Student: The target is a DUF1573 domain-containing protein.

Its sequence is: MVAVATVLMSFSINSAISWKSDTVDVGEIPQGTPKMIEFTFKNTGDKEVIISSVKTSCGCTASDYTKEAIAPGKSGFVKATYNAAVKGNFTKTVTVTTNADETAKILTLKGNVI

The starting minibinder is: SSEYERKWTVKFKGKTMRGEFVVEDGRVMPLFDEEPKLPFKDYAKYEKAFDDFEEEAYKYRNDEEAFEKLVDELKKKVEKLGQ

Predicted structure:
Amino acid sequence: MVAVATVLMSFSINSAISWKSDTVDVGEIPQGTPKMIEFTFKNTGDKEVIISSVKTSCGCTASDYTKEAIAPGKSGFVKATYNAAVKGNFTKTVTVTTNADETAKILTLKGNVI
Amino acid sequence: SSEYERKWTVKFKGKTMRGEFVVEDGRVMPLFDEEPKLPFKDYAKYEKAFDDFEEEAYKYRNDEEAFEKLVDELKKKVEKLGQ
């Protein structure tokens, strides 16, 4: 029974990642001026979080992200830069893979290049 | 996420761009492993081609022939824009 209780503590193994916001609307931005956005999250679980992969839509570059393990209660970040090369409304994604979830997190950057 | 194993490659100005398609939230998203650093005007040449692909791809996600045709059209268009 003790070993089963220890396994039931695995409920806390699914560390919770709390993103401050998963969507950022930058409004209208001028064509040709790259726009940088930072997405932040808090590790609300009880195990370290590691960002293993960040992939982006065309025109958006993951310029930086937390490389170190993120301890319980601490914050991590992903910075993305959108090149703003094409006029018009846009929706771009930043897809973040961590050890905390089998499903990648989809972060959204939207706006209108004028 | 089970769809992300569909990898793609596209050539532009002699450089190979790589990534995968991710099917999630009603979208087929062509995601880059790492987009090359290029002059601003070069991004403008091909970004719309990728955006147009994304707008069309979801409706063909279960039609392998139509989806492959759309991928081939994307590859050809981007390669031509780099010439």

Tutor: Every structure and effect on binding here is a computed estimate, not a measurement.

Student: The first design swaps Glu20 to Ala and Pro30 to Arg. On binder strand 2, Glu20 rests against target Lys55, while Pro30 on strand 3 grazes target Thr56, Ser57 and Cys58. Does it bind less or more avidly than the start?

Tutor: Far less avidly, by prediction, so the start remains the incumbent. No reliable binding arrangement emerges, and neither swap can be blamed separately.

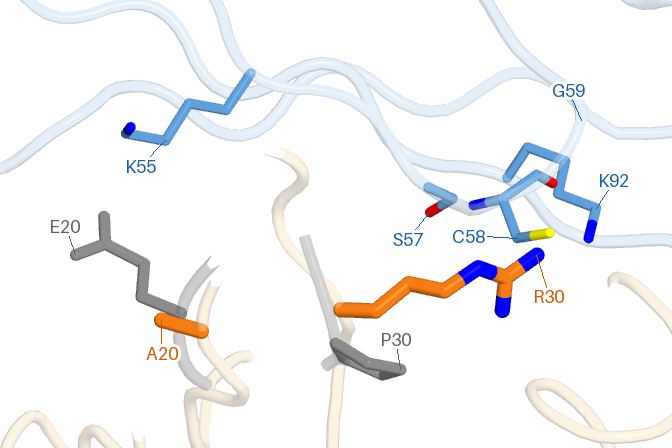
Glu20 to Ala and Pro30 to Arg are overlaid on the earlier pose near target Lys55, Ser57 and Cys58, with old side chains gray, new ones orange and target residues blue. These views use one predicted model apiece and draw its polar contacts as dashes; the text follows the consensus of the predictions, so the two can differ.

Student: Glu47, on binder helix 1, touches target Cys58 and Val86, hydrogen-bonds to Tyr82 and forms a salt bridge with Lys92. How would binding shift with Glu47 to Lys?

Tutor: It is predicted to weaken greatly, leaving no dependable pose. The reversed charge probably repels target Lys92.

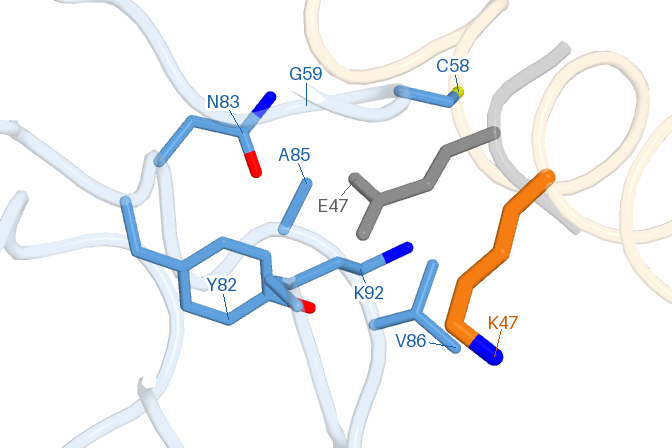
Glu47 to Lys is shown with target Cys58, Tyr82, Val86 and Lys92.

Student: On the same helix, Phe50 lies against target Cys58. Tell me plainly whether Phe50 to Leu helps or harms.

Tutor: It harms predicted binding badly, and the binder cannot be placed with confidence. Leucine may lack the reach and flat face needed to cover that cysteine.

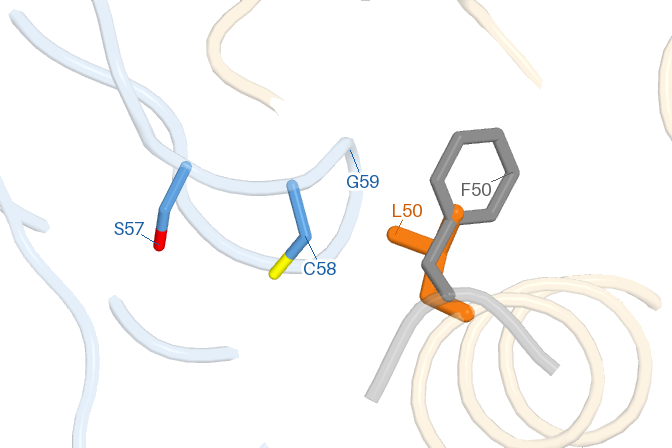
Phe50 to Leu appears beside target Ser57, Cys58 and Gly59.

Student: Tyr46, also on that helix, leans on target Cys58 too. Is complex formation favoured or disfavoured by Tyr46 to Leu?

Tutor: Favoured in the prediction, making this the incumbent. Leu46 only brushes the cysteine, but binder Glu35 now meets target Thr61, and binder Glu47 settles against target Lys92. Less bulk may let the neighbours seat better.

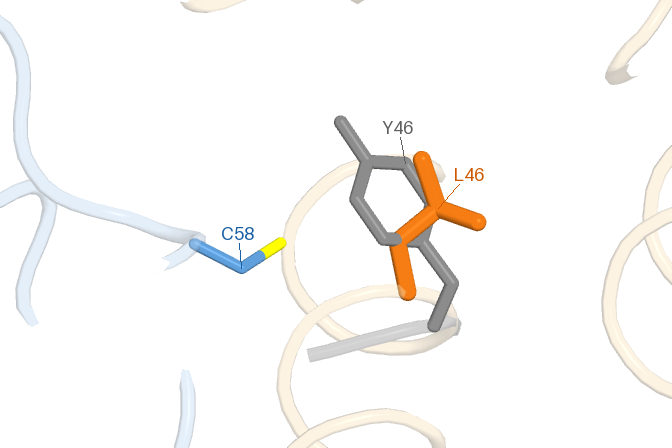
Tyr46 to Leu is drawn with target Cys58.

Student: Binder Glu47 now touches target Cys58 and Val86 and bonds with Tyr82 and Lys92, while binder Phe50 covers the cysteine. With Glu47 to Val and Phe50 to Leu, is binding less or more avid?

Tutor: It is computed to be much less avid, with no trustworthy pose. Leu50 is already costly alone, and valine cannot make glutamate's polar bonds, so both may contribute.

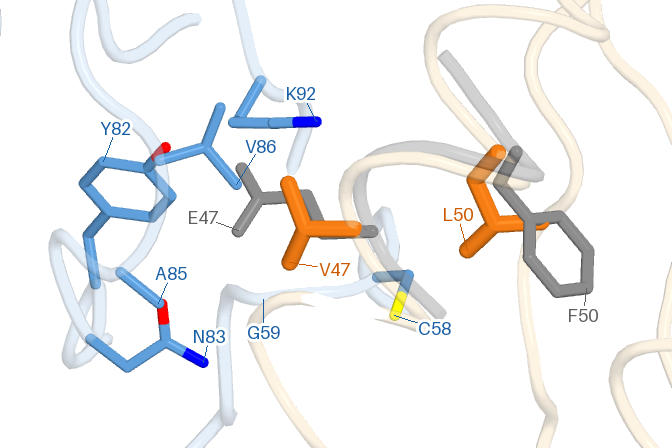
Glu47 to Val and Phe50 to Leu appear with target Cys58, Tyr82, Val86 and Lys92.

Student: On binder strand 2, Glu20 lies against target Lys55 in a salt bridge, and Glu24 touches target Ile106. How would binding shift with Glu20 to Asp and Glu24 to Val?

Tutor: It is expected to weaken. Asp20 keeps the bridge but loses the packing, and Val24 touches target Thr93 and Ile106. Despite gains elsewhere, target Thr93 loses its hydrogen bond from binder Arg27 and its contact with binder Leu31. Either swap could be responsible.

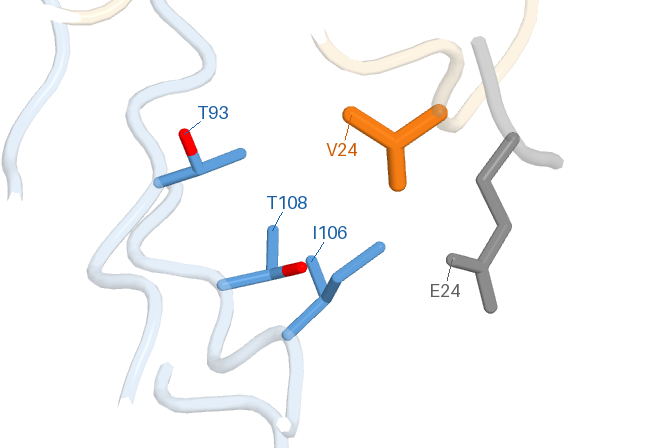
Glu24 to Val is shown near target Thr93, Ile106 and Thr108, with the old binder overlaid on the new pose.

Student: Leu31, on binder strand 3, nestles among target Thr56, Ser57, Thr93 and Thr95. Does Leu31 to His help or harm?

Tutor: It harms modelled binding severely. His31 touches target Thr56, Ser57, Thr93 and Val94, and even hydrogen-bonds to Thr93 and Thr95. Those bonds may not repay the cost of stripping water from a polar ring. Binder Glu20 also loses its packing against target Lys55.

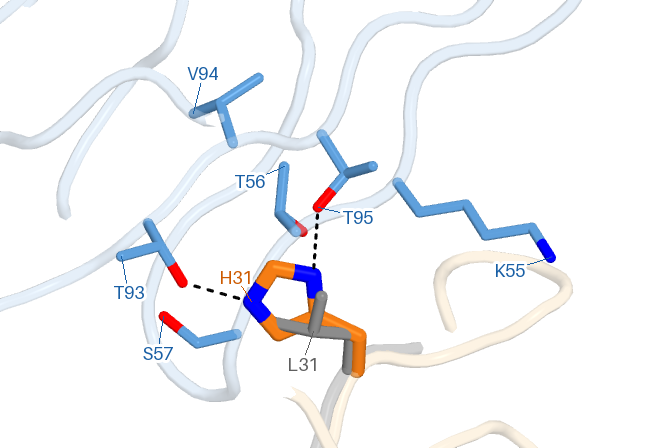
Leu31 to His sits among target Thr56, Ser57, Thr93, Val94 and Thr95.

Student: Binder Leu31 occupies that same patch, and Tyr43 on helix 1 touches target Asn83. Do Leu31 to Phe and Tyr43 to Phe favour or disfavour the complex?

Tutor: They strongly disfavour it in the prediction, and no convincing pose appears. A ring at 31 may be too bulky, or the hydroxyl at 43 may matter; this pair cannot say which.

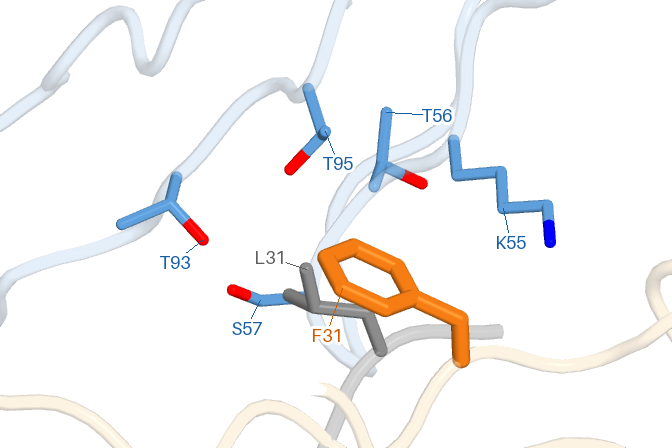
Leu31 to Phe is drawn with target Thr56, Ser57, Thr93 and Thr95.

Student: Asp51, on binder helix 1, forms a salt bridge with target Lys92. Does the Asp51 to Lys design bind less or more avidly than the incumbent?

Tutor: Far less avidly, as modelled. Lys51 merely skims target Asn89, and binder Glu47 loses its contact with target Cys58. Target Lys92 probably needs acidic partners.

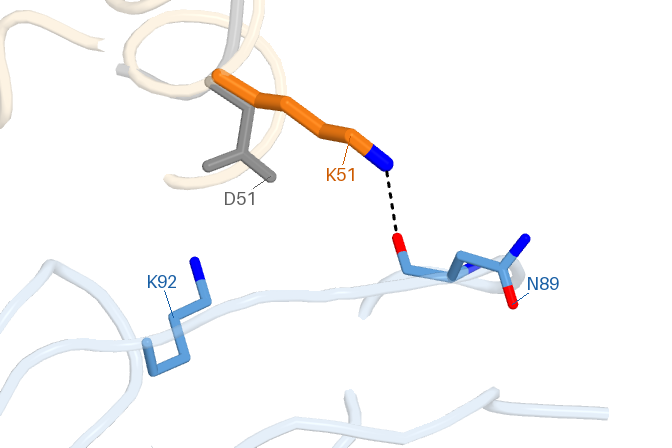
Asp51 to Lys appears with target Asn89 and Lys92.

Student: Met29, on binder strand 3, rests on target Thr93. How would binding shift with Met29 to Ile?

Tutor: It is predicted to strengthen, so Ile29 joins Leu46 in the incumbent. It still touches target Thr93, while binder Arg27 loses its hydrogen bond there and binder Lys7 approaches the like-charged target Lys55. These contacts do not explain the gain; perhaps a beta-branched side chain steadies the strand.

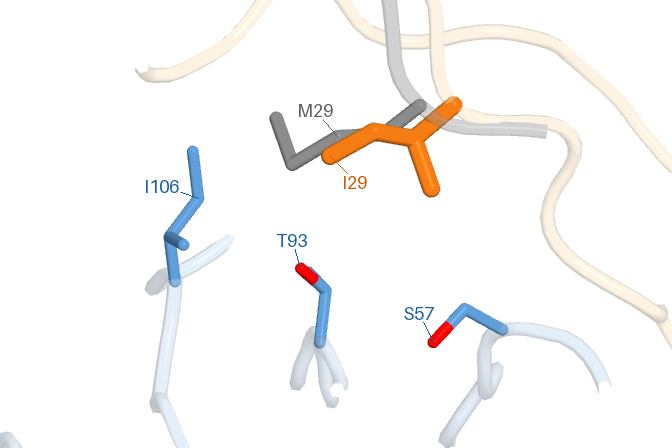
Met29 to Ile is shown with target Ser57, Thr93 and Ile106.

Student: Binder Pro30 only grazes target Thr56, Ser57 and Cys58. Does Pro30 to Ala help or harm?

Tutor: It harms computed binding. Alanine grazes the same residues, but binder Leu31 loses contact with target Ser57 and Thr93, and binder Glu20 loses packing against target Lys55. Proline may hold the backbone in a shape that positions its neighbours.

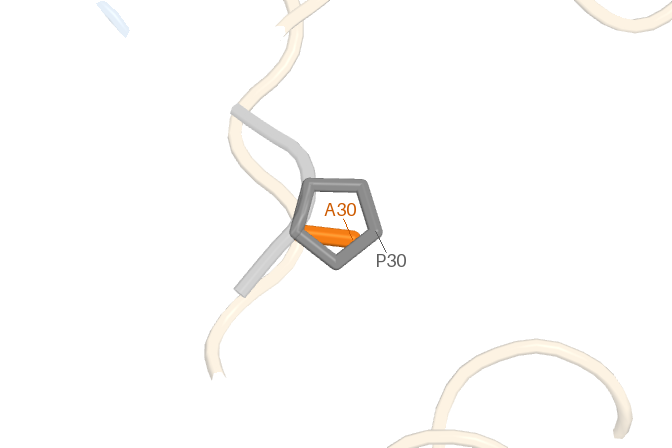
Pro30 to Ala is shown with no target residue close enough to draw.

Student: Is the complex favoured or disfavoured by Glu47 to Gly, removing the side chain that meets target Cys58, Tyr82, Val86 and Lys92?

Tutor: Disfavoured, by prediction. Gly47 scarcely reaches target Cys58 and Val86. Losing the hydrogen bond and salt bridge is the likely cost, and glycine may also loosen the helix.

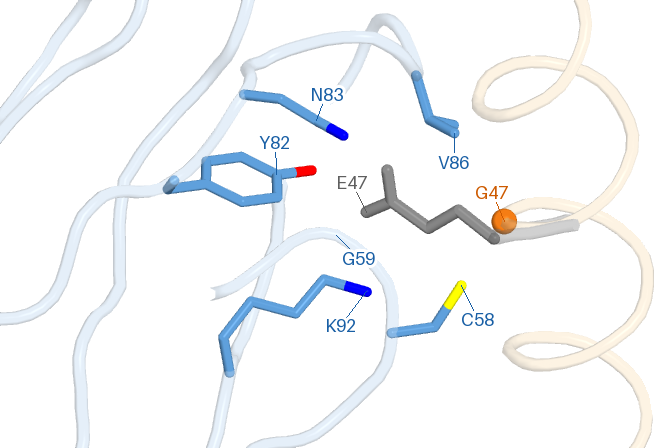
Glu47 to Gly appears with target Cys58, Tyr82, Val86 and Lys92.

Student: Lys48, on binder helix 1, has no lasting target contact. Is binding less or more avid with Lys48 to Arg?

Tutor: About equally avid in the model, so the incumbent stays. Arg48 keeps the charge and just brushes target Val86, apparently too lightly to matter.

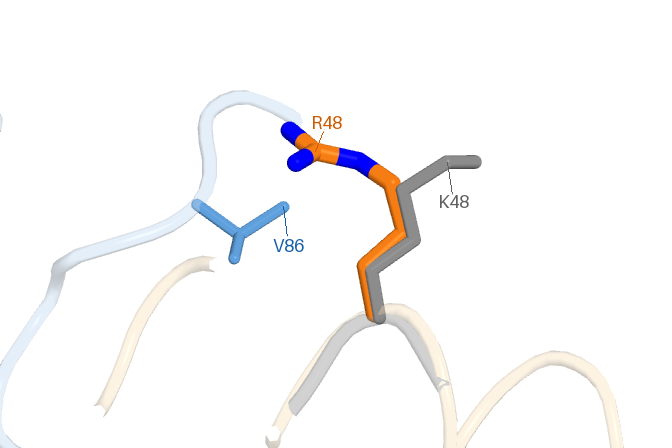
Lys48 to Arg is drawn beside target Val86.

Student: Glu35, in a binder loop, hydrogen-bonds to the backbone of target Gly59. How would binding shift with Glu35 to Pro?

Tutor: It is expected to stay about level, and the swap is not kept. Pro35 rests on target Thr61, while binder Tyr43 picks up a hydrogen bond to the target Gly59 backbone, possibly compensating.

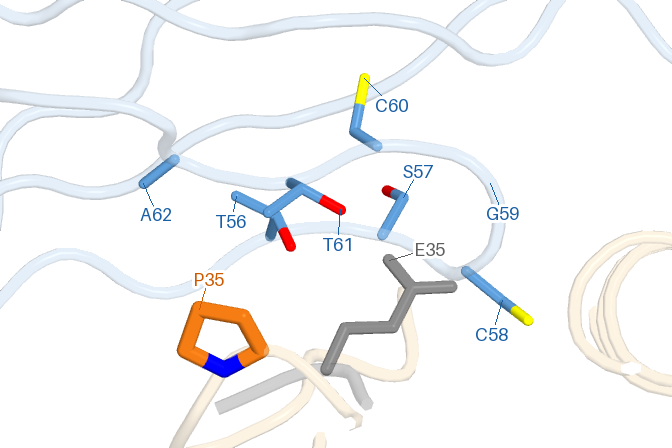
Glu35 to Pro is shown along target Thr56 through Ala62.

Student: Binder Pro30 skims target Thr56 through Cys58, and binder Asp51 pairs with target Lys92. Do Pro30 to Met and Asp51 to Leu help or harm?

Tutor: They harm predicted binding greatly, leaving the pose uncertain. Losing either the rigid proline or the salt bridge could account for it.

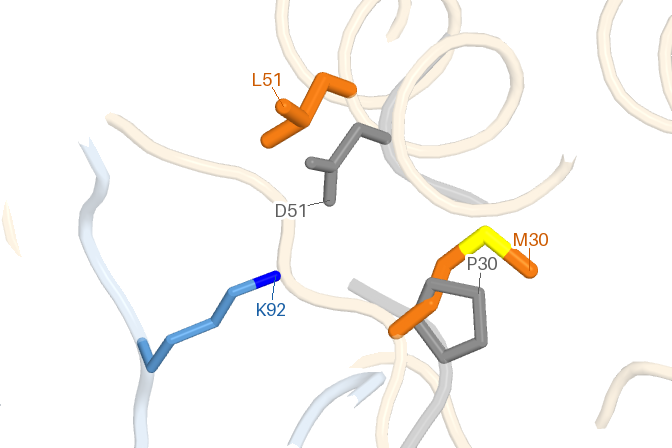
Pro30 to Met and Asp51 to Leu appear with target Lys92.

Student: Binder Glu35 still bonds to the backbone of target Gly59. Does Glu35 to Ile favour or disfavour the complex?

Tutor: It disfavours the modelled complex. Like proline, Ile35 touches target Thr61, but here binder Tyr43 gains no replacement hydrogen bond, which may explain the difference.

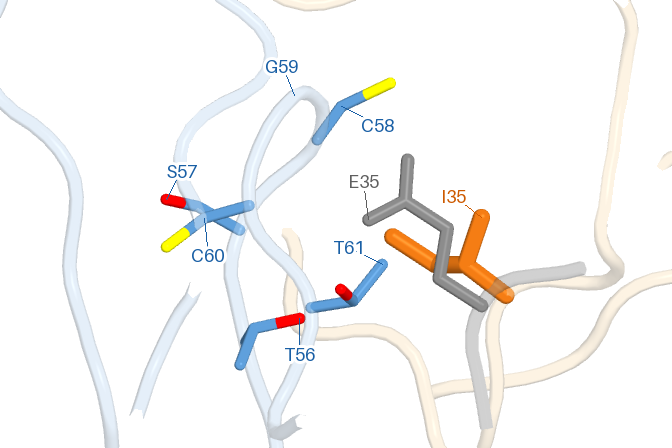
Glu35 to Ile is shown along target Thr56 through Thr61.

Student: Neither Lys11 on binder strand 1 nor Pro39 in a binder loop contacts the target steadily. With Lys11 to Thr and Pro39 to Ser, is binding less or more avid?

Tutor: More avid, by prediction, and both enter the incumbent. Neither new residue makes a lasting contact. However, binder Phe40 leaves target Ala85 for Pro34 and Asn83, and binder Tyr43 moves from target Asn83 to Cys58. The start of the helix may reseat, though neither swap earns the credit alone.

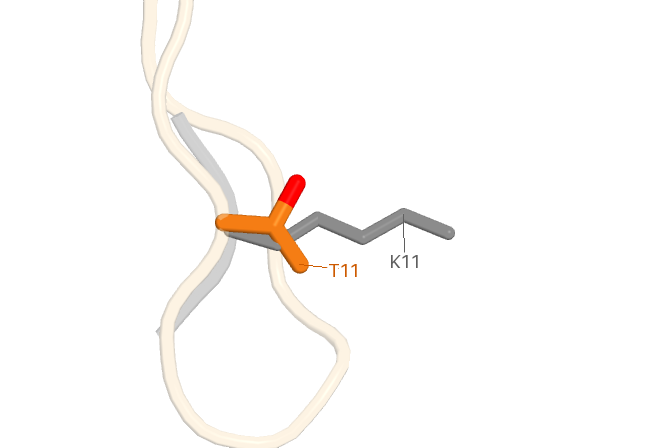
Lys11 to Thr is shown with no target residue near enough to draw.

Student: Ser2 in a binder loop and Val22 on strand 2 also lack steady target contacts. How would binding shift with Ser2 to Ile and Val22 to Ile?

Tutor: Hardly at all, as computed, so neither is kept. Ile2 makes no lasting contact, and Ile22 reaches target Ile106, where extra packing seems to add little.

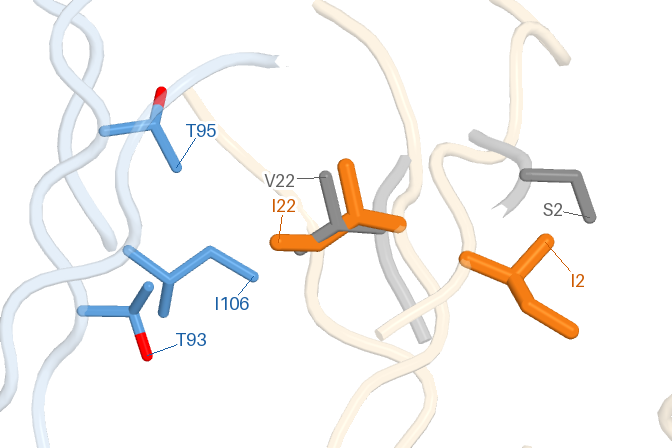
Val22 to Ile and Ser2 to Ile appear with target Thr93, Thr95 and Ile106.

Student: Which design is best overall?

Tutor: The one carrying Tyr46 to Leu, Met29 to Ile, Lys11 to Thr and Pro39 to Ser. It is predicted to be far better than the start, with a confidently modelled interface.

Its sequence is: SSEYERKWTVTFKGKTMRGEFVVEDGRVIPLFDEEPKLSFKDYAKLEKAFDDFEEEAYKYRNDEEAFEKLVDELKKKVEKLGQ

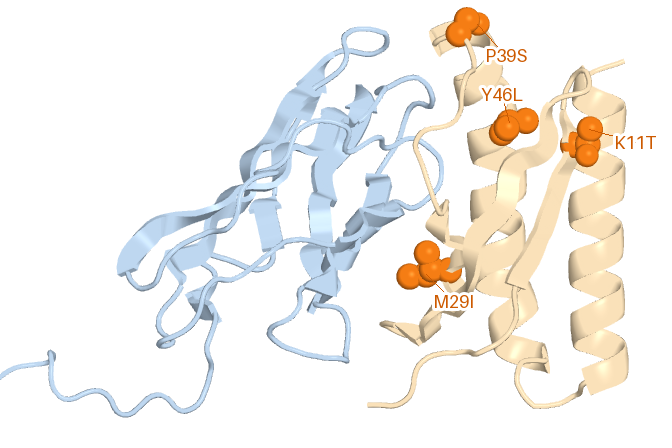
The whole final complex shows the target in pale blue, the binder in pale orange and side chains differing from the start as orange spheres.

Student: What does this target want from a binder?

Tutor: The predictions favour acids at binder positions 47 and 51 facing target Lys92, with Glu47 also bonding to target Tyr82. Around target Cys58, they favour aromatic Phe50 on the binder, but leucine over tyrosine at 46.

On binder strand 3, they favour Ile29 against target Thr93, proline at 30, and Leu31 in the target's threonine-rich patch. Binder Phe32 pairs backbones with target Thr56, binder Glu20 and Asp33 bridge to target Lys55, and binder Tyr43 bonds to the backbone of target Gly59 and Cys60, though no single swap tests these. Binder Thr11 and Ser39 are favoured as a pair, apparently indirectly.

The predictions argue against removing or reversing the acids at 47 and 51, shrinking Phe50 to leucine, replacing Pro30, or putting histidine at 31 or isoleucine at 35. Added contacts alone do not guarantee better predicted binding.